# Editing a nanobody against a Micrococcales helix-turn-helix domain protein

The target, a helix-turn-helix domain protein from Micrococcales: MLTTVRELGAALRDARRASGLSQEALAERAGVSRPWLSRLETAANPGAELRKVLDVLTALGLAVKLGPSPKPAFDDDTDPFADMFGDQT

The starting nanobody, numbered sequentially along its chain: QVQLVESGGGLVQPGGSLRLSCAASGSISSFNYRGWYRQAPGKQRELVAHILANGNTVYADSVKGRFTISRDNAKNTVYLQMNSLKPEDTAVYYCNEKRFREVGGIAVYSGDEDSWGQGTQVTVSS

This is the structural model for those sequences.
């Protein structure tokens, strides 16, 4: 749980820094508080409201893509680590 | 690889205007940030403006209301309209592209694939 939330938080912080926005400026544009944004960036709020996360992404010029989840092959004792990005299920 | 070519710099009087252009060629991604940085002699390079993938813009406080970034996607060109120029705007202006890569449906910025132009001089003096 925290690994995936941590990865998103780090990616958002990196995108914010790349954009040139401070936490305060991004929070204002996204309609969130700066402390809330700081907790999101550091994965200190893994239950963050989805609407607010999407608003942050939009302010950064980003969006969510949906794609098929790779099927795990755990019953066959197939290597479940063959694709670390493909083992979402 | 992306190549960036700036043009439009020059000498203007205070209160004047210039328009900088940055043409990009090579591998272009739709979620990269494009923008302008500047560096005055003896100072660190600083952000002037970015245009984000969805068209949102970011400006340094020192240029808000005076500078406007825009783009023409058909020409892969980003513009910086600079109005009400001041002597403190004197600097070399660099075009920049910050590249994102898609990793598992997530756009990720690492900073190791940024592109920079050669720079164009802007001088504001009476």
């Amino acid at each position: 749980m925290l690994t995936t939330v941590r990865e998103l938080g780090a990616a958002l912080r990196d995108a914010r820094r790349a954009s040139g926005l401070s936490q305060e400026a991004l929070a204002e544009r996204a309609g969130v508080s700066r402390p809330w944004l700081s907790r999101l960036e550091t994965a200190a709020n893994p239950g963050a409201e989805l609407r607010k996360v999407l608003d942050v992404l939009t302010a950064l010029g980003l969006a969510v893509k949906l794609g098929p989840s790779p099927k795990p092959a755990f019953d066959d004792d197939t290597d479940p680590f063959a694709d670390m990005f493909g083992d979402q299920t | 690889q992306v190549q960036l070519v700036e043009s439009g710099g020059g000498l203007v009087q205070p209160g004047g205007s210039l328009r900088l252009s940055c043409a990009a060629s090579g591998s272009i991604s739709s979620f990269n940030y494009r923008g302008w940085y500047r560096q005055a002699p003896g100072k660190q390079r600083e952000l002037v403006a970015h245009i984000l993938a969805n068209g949102n813009t970011v400006y340094a406080d020192s240029v808000k209301g005076r500078f406007t970034i825009s783009r023409d996607n058909a020409k892969n060109t980003v513009y910086l309209q600079m109005n009400s120029l001041k002597p403190e705007d004197t600097a070399v202006y660099y075009c920049n592209e910050k590249r994102f890569r898609e990793v598992g449906g997530i756009a990720v910025y690492s900073g190791d694939e940024d592109s920079w132009g050669q720079g164009t001089q802007v001088t504001v003096s009476s």

All structures and effects on binding here are a prediction model's estimates, not measurements.

## Variant 1

With valine in place of the nanobody's Leu52 (CDR2) and phenylalanine in place of Gly104 (CDR3), predicted affinity is far lower. Leu52 rests against target Ser19 and Leu60, while Gly104 has no consistent contact. Valine may be too short, or phenylalanine may distort the loop, but the variant yields no reliable complex to examine.

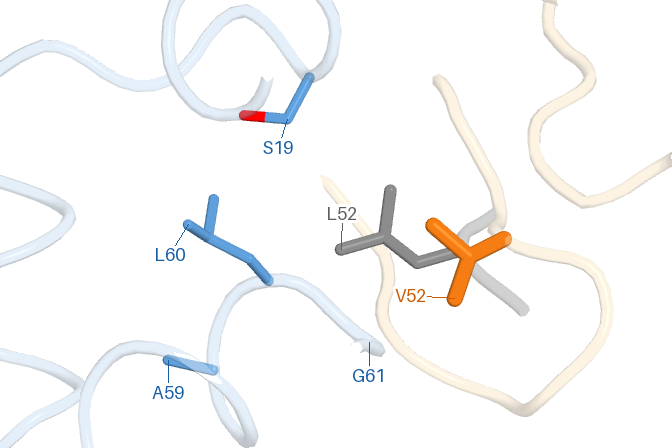
Valine (orange) in place of Leu52 (gray), overlaid on the parent's pose, with target Ser19 and Leu60 (blue). In every panel, a dashed line is a polar contact in that particular model; the text goes by what most predictions agree on, which may be fewer bonds.

## Variant 2

Serine in place of Asn54 (CDR2) and proline in place of Gly105 (CDR3) are together predicted to be strongly deleterious. In the parent, Asn54 hydrogen-bonds to the backbone of target Thr58 and lies against Gly61, and Gly105 grazes target Lys65. Serine has less reach and proline restricts the backbone, though without a dependable pose either explanation is conjecture.

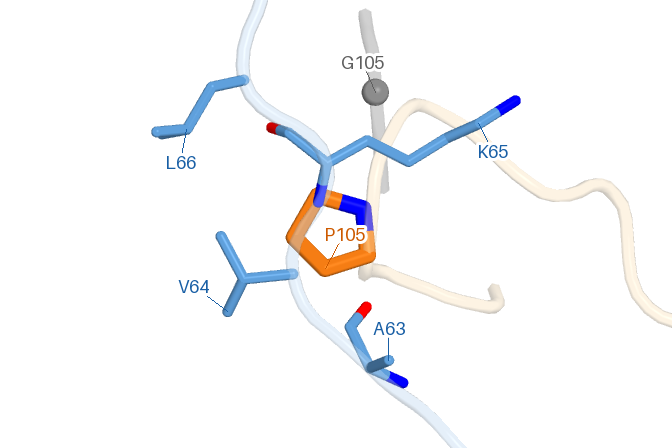
Proline in place of Gly105, overlaid on the parent's pose, near target Val64 and Lys65.

## Variant 3

Given asparagine in place of His50 (CDR2) and aspartate in place of Glu102 (CDR3), the modelled interface improves. Asn50 keeps histidine's hydrogen bonding to the backbone of target Ala18 and Ser19, without the packing on Ser19. Asp102 preserves the salt bridge to target Lys65, and the nanobody's Gly105 gains a backbone-to-backbone hydrogen bond with that lysine. The shorter side chains may let the loops settle closer. This variant becomes the parent sequence.

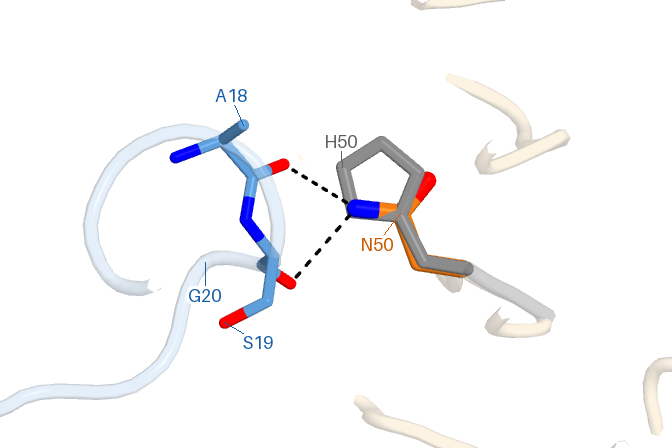
Asparagine in place of His50, beside target Ala18 and Ser19.

## Variant 4

Phenylalanine in place of Ala53 (CDR2) and methionine in place of Phe100 (CDR3) give much lower predicted affinity. Residue 53 only brushes target Gly61 either way. Met100 retains the contact with target Ala15 but loses Leu62, which the nanobody's Phe31 now touches. CDR3 also loses its backbone bond to target Lys65 and its packing on Met1 and Leu2, suggesting that the aromatic ring helps position the loop.

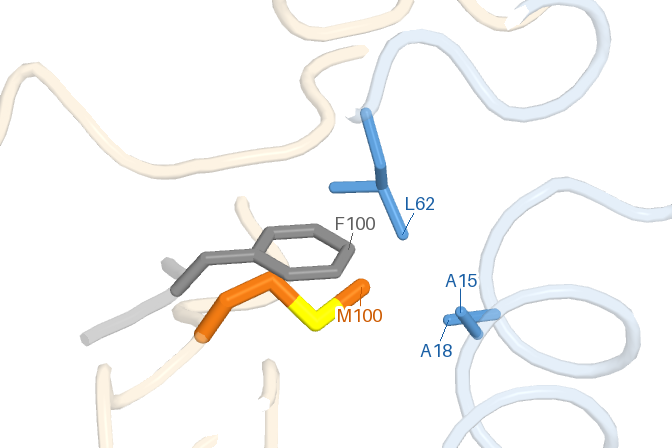
Methionine in place of Phe100, with target Ala15 and Leu62.

## Variant 5

With histidine in place of Asn50, leucine in place of Asn56 (CDR2) and glutamate in place of Asp102, the modelled interface deteriorates. His50 and Glu102 resume their starting contacts. Leu56 leans on target Ala59, but its hydrocarbon side chain cannot reproduce asparagine's hydrogen bonding to the Thr58 and Ala59 backbone. That loss, the reversal of variant 3, or both could be responsible.

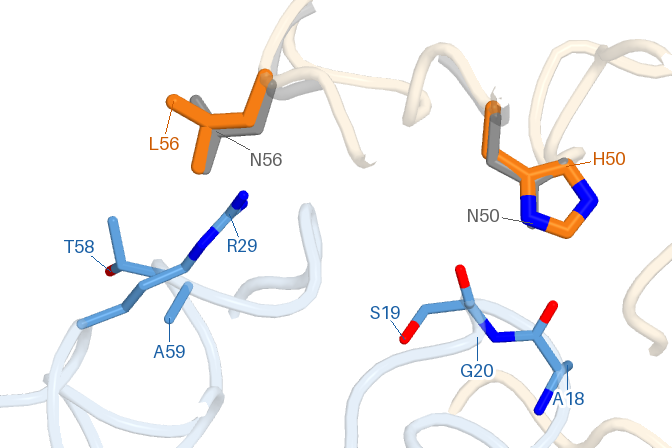
Histidine in place of Asn50 and leucine in place of Asn56, with target Ala18, Ser19, Thr58 and Ala59.

## Variant 6

Isoleucine in place of Tyr33 (CDR1), paired with histidine in place of Asn54, is predicted to be deleterious. Ile33 still covers target Ala18 and Ser19 but, lacking a hydroxyl, drops the hydrogen bond to the Leu60 backbone. His54 bonds to the backbone of target Gly61 instead of Thr58, and the nanobody's Phe100 parts from target Leu62. The new bond apparently does not offset these losses.

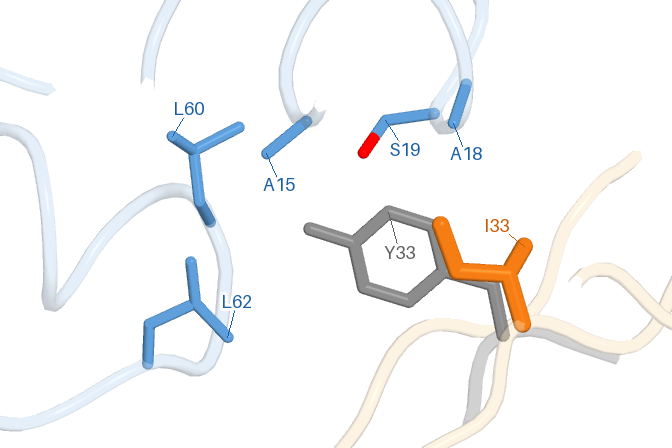
Isoleucine in place of Tyr33, with target Ala18, Ser19 and Leu60.

## Variant 7

With valine in place of Phe31 (CDR1), isoleucine in place of Val58 (CDR2) and tryptophan in place of Gly105, predicted affinity is higher. Trp105 keeps the backbone bond to target Lys65 and lays its ring against Leu8 and Val64. Ile58 adds target Ser19 to its contact with Leu21, and Val31 skims target Leu62, where phenylalanine had no consistent partner.

The added nonpolar burial plausibly outweighs the packing that the nanobody's Val103 and Ile106 lose on target Met1 and Leu2, although no edit can be credited alone. All three enter the parent sequence.

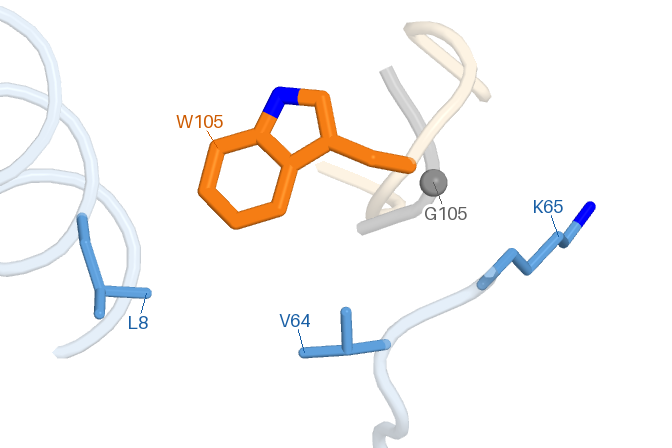
Tryptophan in place of Gly105, with target Leu8, Val64 and Lys65.

## Variant 8

When isoleucine in place of Tyr33 accompanies phenylalanine in place of Tyr109 (CDR3), the modelled interface deteriorates sharply. Residue 33 again loses its bond to target Leu60, while Phe109 sits on target Ala18 as tyrosine did. The nanobody's Trp105 loses hold of target Val64 and Lys65, so removing these hydroxyls may have effects well beyond the edited sites.

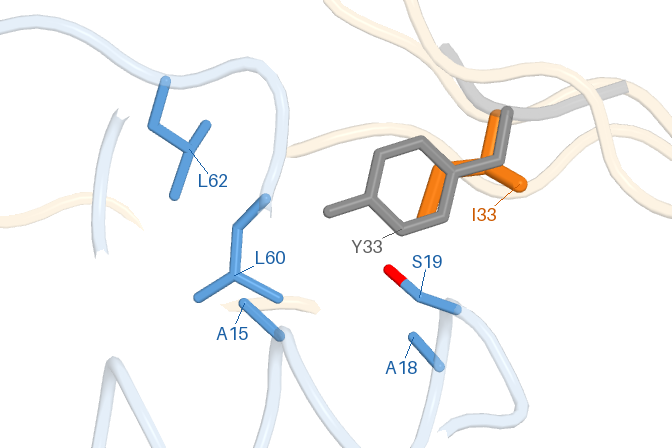
Isoleucine in place of Tyr33, near target Ala18, Ser19 and Leu60.

## Variant 9

Tryptophan in place of Asn56 and tyrosine in place of Trp105 lower the predicted affinity. Trp56 packs against target Thr58 and Ala59 without asparagine's hydrogen bonding. Tyr105 keeps the backbone bond to target Lys65, but its smaller ring no longer covers Leu8 and Val64. Each edit seems to match its site less well, one in polarity and the other in size.

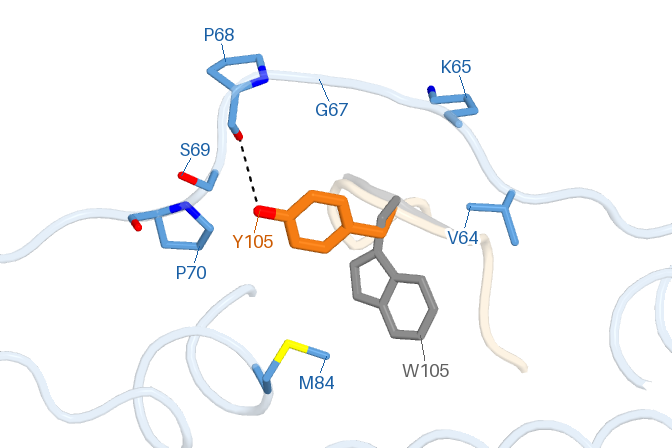
Tyrosine in place of Trp105, near target Val64 and Lys65.

## Variant 10

Phenylalanine in place of Asn54, proline in place of Phe100 and leucine in place of Ile106 (CDR3) are predicted to be highly deleterious. Phe54 touches target Gly61 and Leu62 but forfeits the Thr58 bond, and Pro100 leaves target Ala15 and Leu62. Leu106 packs on target Glu7 and Leu8, where isoleucine made only glancing contacts.

The nanobody's Trp105 moves from target Val64 and Lys65 to Thr4 and Glu7, and the Asp102 salt bridge breaks. CDR3 appears to have shifted to a poorer site.

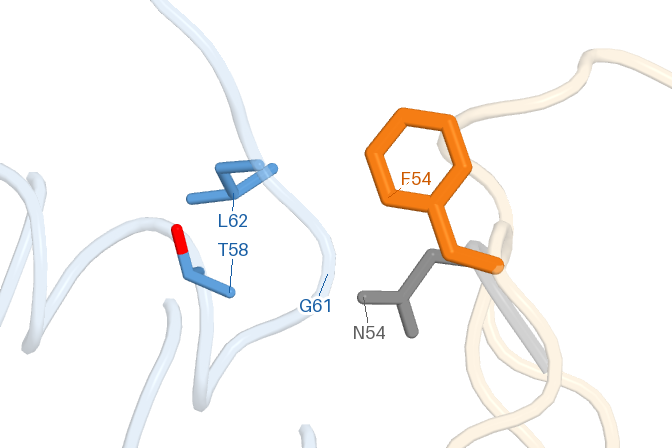
Phenylalanine in place of Asn54, with target Thr58, Gly61 and Leu62.

## Variant 11

With alanine in place of Asn50 and leucine in place of Ile58, predicted affinity falls. Alanine's methyl group cannot hydrogen-bond to target Ala18 and Ser19. Leu58 keeps isoleucine's contacts and adds target Arg29, but the nanobody's Leu52 loses target Ser19 and Asn56 loses its bond to Ala59. A polar residue at 50 may help seat all of CDR2.

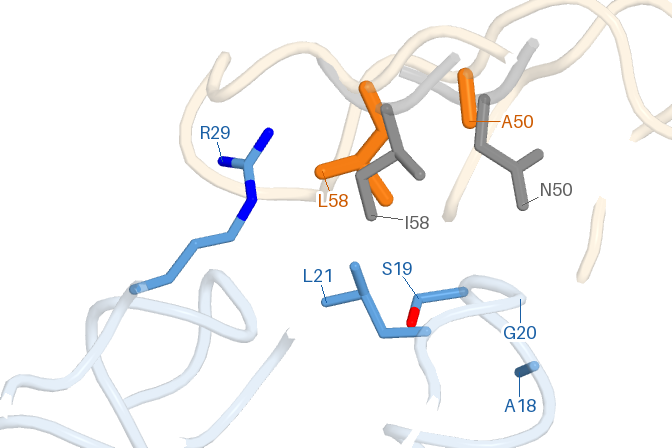
Alanine in place of Asn50 and leucine in place of Ile58, with target Ala18, Ser19, Leu21 and Arg29.

## Variant 12

The modelled interface deteriorates with aspartate in place of Asn54 and tryptophan in place of Asn56. Asp54 stays against target Gly61 but loses the Thr58 bond, and Trp56 exchanges bonding to target Thr58 and Ala59 for packing on Arg29. Backbone carbonyls at this helix end probably call for donors, which asparagine supplies and charged aspartate does not.

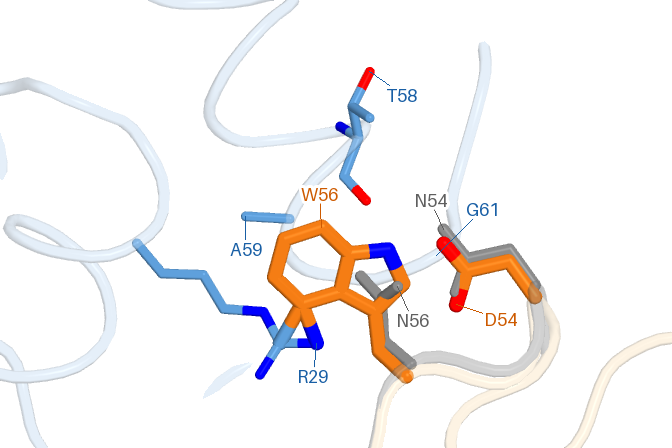
Aspartate in place of Asn54 and tryptophan in place of Asn56, with target Arg29, Thr58, Ala59 and Gly61.

## Variant 13

Asparagine in place of Val31, glutamine in place of Trp105 and methionine in place of Ile106 leave predicted affinity far lower. Asn31 loses the light touch on target Leu62. Gln105 abandons target Leu8, Val64 and Lys65 for Met1 and the Pro68 backbone, while Met106 settles on target Leu2. Without the large ring, the loop may lack a nonpolar anchor.

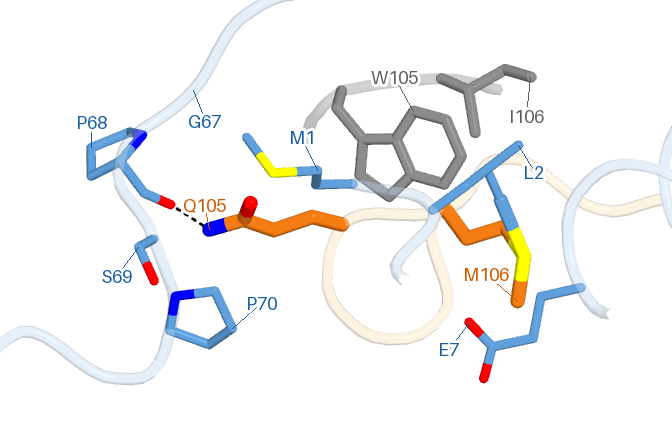
Glutamine in place of Trp105 and methionine in place of Ile106, with the parent overlaid on the new pose, near target Met1, Leu2 and Pro68.

## Variant 14

Histidine in place of Asn50, glutamate in place of Asp102 and isoleucine in place of Ala107 (CDR3) are predicted to be deleterious. His50 keeps its hydrogen bonding and packs on target Ser19, while the nanobody's Leu52 shifts from Ser19 to Gly61. Residue 107 trades a faint contact with target Leu62 for one with Ala11.

Glu102 makes no salt bridge, and Trp105 releases target Val64 and Lys65. Glutamate reaches Lys65 in earlier designs, so its length alone cannot explain this.

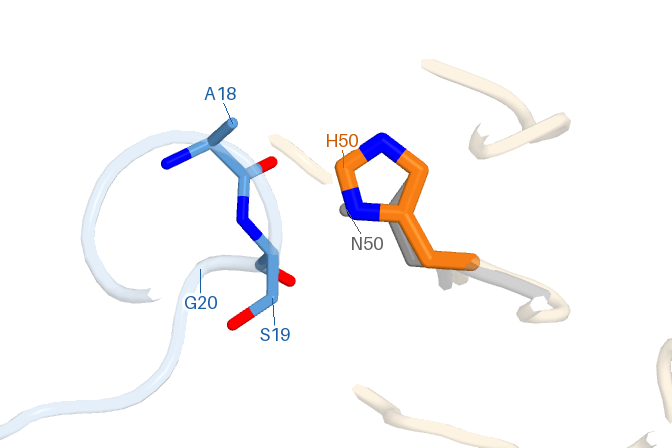
Histidine in place of Asn50, beside target Ala18 and Ser19.

## Variant 15

With valine in place of Tyr33, glutamine in place of Leu52 and asparagine in place of Phe100, predicted affinity drops steeply. No trustworthy pose emerges. In the parent, these residues cover target Ala15, Ala18, Ser19, Leu60 and Leu62, a mostly nonpolar surface that smaller or more polar side chains presumably fit poorly.

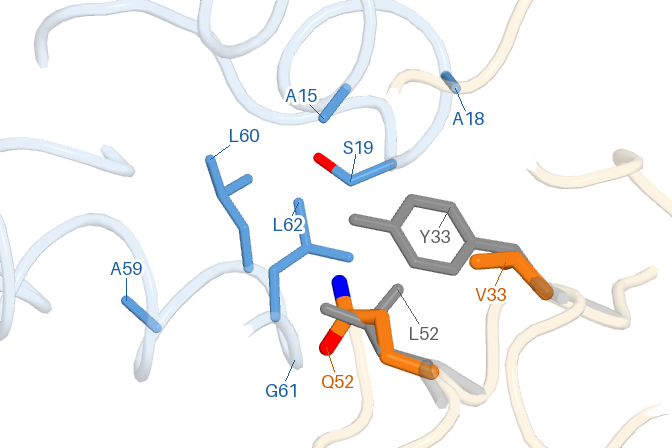
Valine in place of Tyr33 and glutamine in place of Leu52, overlaid on the parent's pose, with target Ala18, Ser19 and Leu60.

## Variant 16

Tryptophan in place of Thr57 (CDR2), glutamate in place of Gly104 and tryptophan in place of Ala107 make the modelled interface deteriorate greatly. Residue 57 still bonds to target Arg29 through its own backbone, and the other new side chains merely brush the target around Leu62, Lys65 and Pro70. Meanwhile the nanobody's Asn56, Ile58 and Trp105 lose target Ala59, Ser19 and Val64, respectively. Added bulk may disturb the loops, but the contacts do not show how.

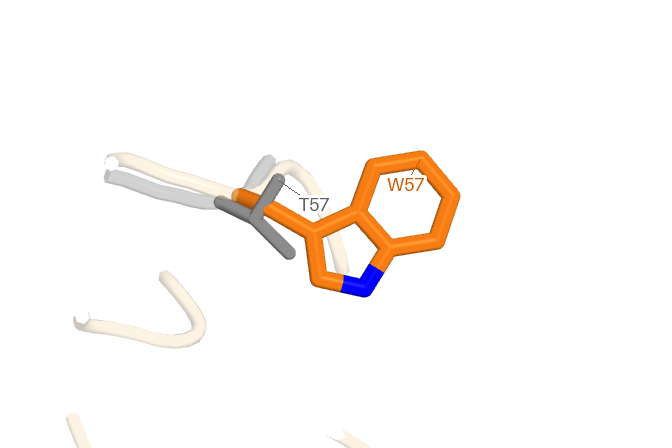
Tryptophan in place of Thr57, with no target residue close enough to be drawn.

## What the predictions favor

The best design is variant 7, which differs from the start at Val31, Asn50, Ile58, Asp102 and Trp105. Its predicted affinity is far higher than the starting nanobody's, and its modelled interface is moderately confident.

Its sequence: QVQLVESGGGLVQPGGSLRLSCAASGSISSVNYRGWYRQAPGKQRELVANILANGNTIYADSVKGRFTISRDNAKNTVYLQMNSLKPEDTAVYYCNEKRFRDVGWIAVYSGDEDSWGQGTQVTVSS

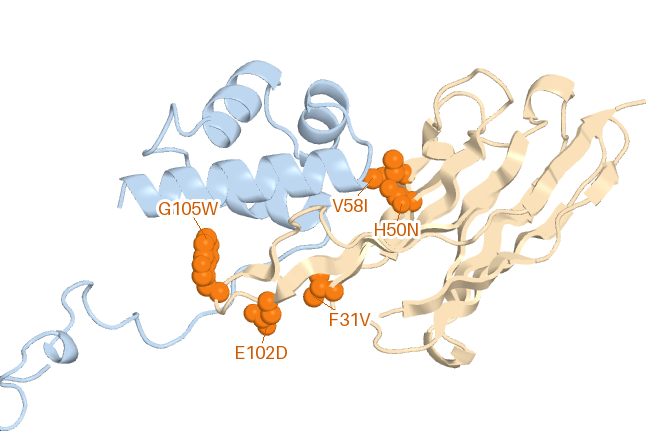
The final complex, with the target in pale blue, the nanobody in pale orange and side chains that differ from the start as orange spheres.

Since edits always come in groups, preferences at single positions are inferences. The predictions favor compact polar side chains facing the target's exposed backbone: Asn50 toward Ala18 and Ser19, and Asn54 and Asn56 toward Thr58 and Ala59. The nanobody's Tyr33 combines packing with a hydrogen bond to target Leu60.

Around these, the models favor nonpolar cover, with Leu52 on target Leu60, Ile58 on Leu21, Phe100 on Ala15 and Leu62, and Trp105 on Leu8 and Val64. Target Lys65 suits an acidic partner at nanobody position 102 and a backbone bond from position 105.

The predictions argue against trading CDR2's hydrogen bonds for bulk, shrinking the aromatic residues at 33, 100 and 105, introducing proline at 100 or 105, or enlarging the barely engaged residues at 104 and 107.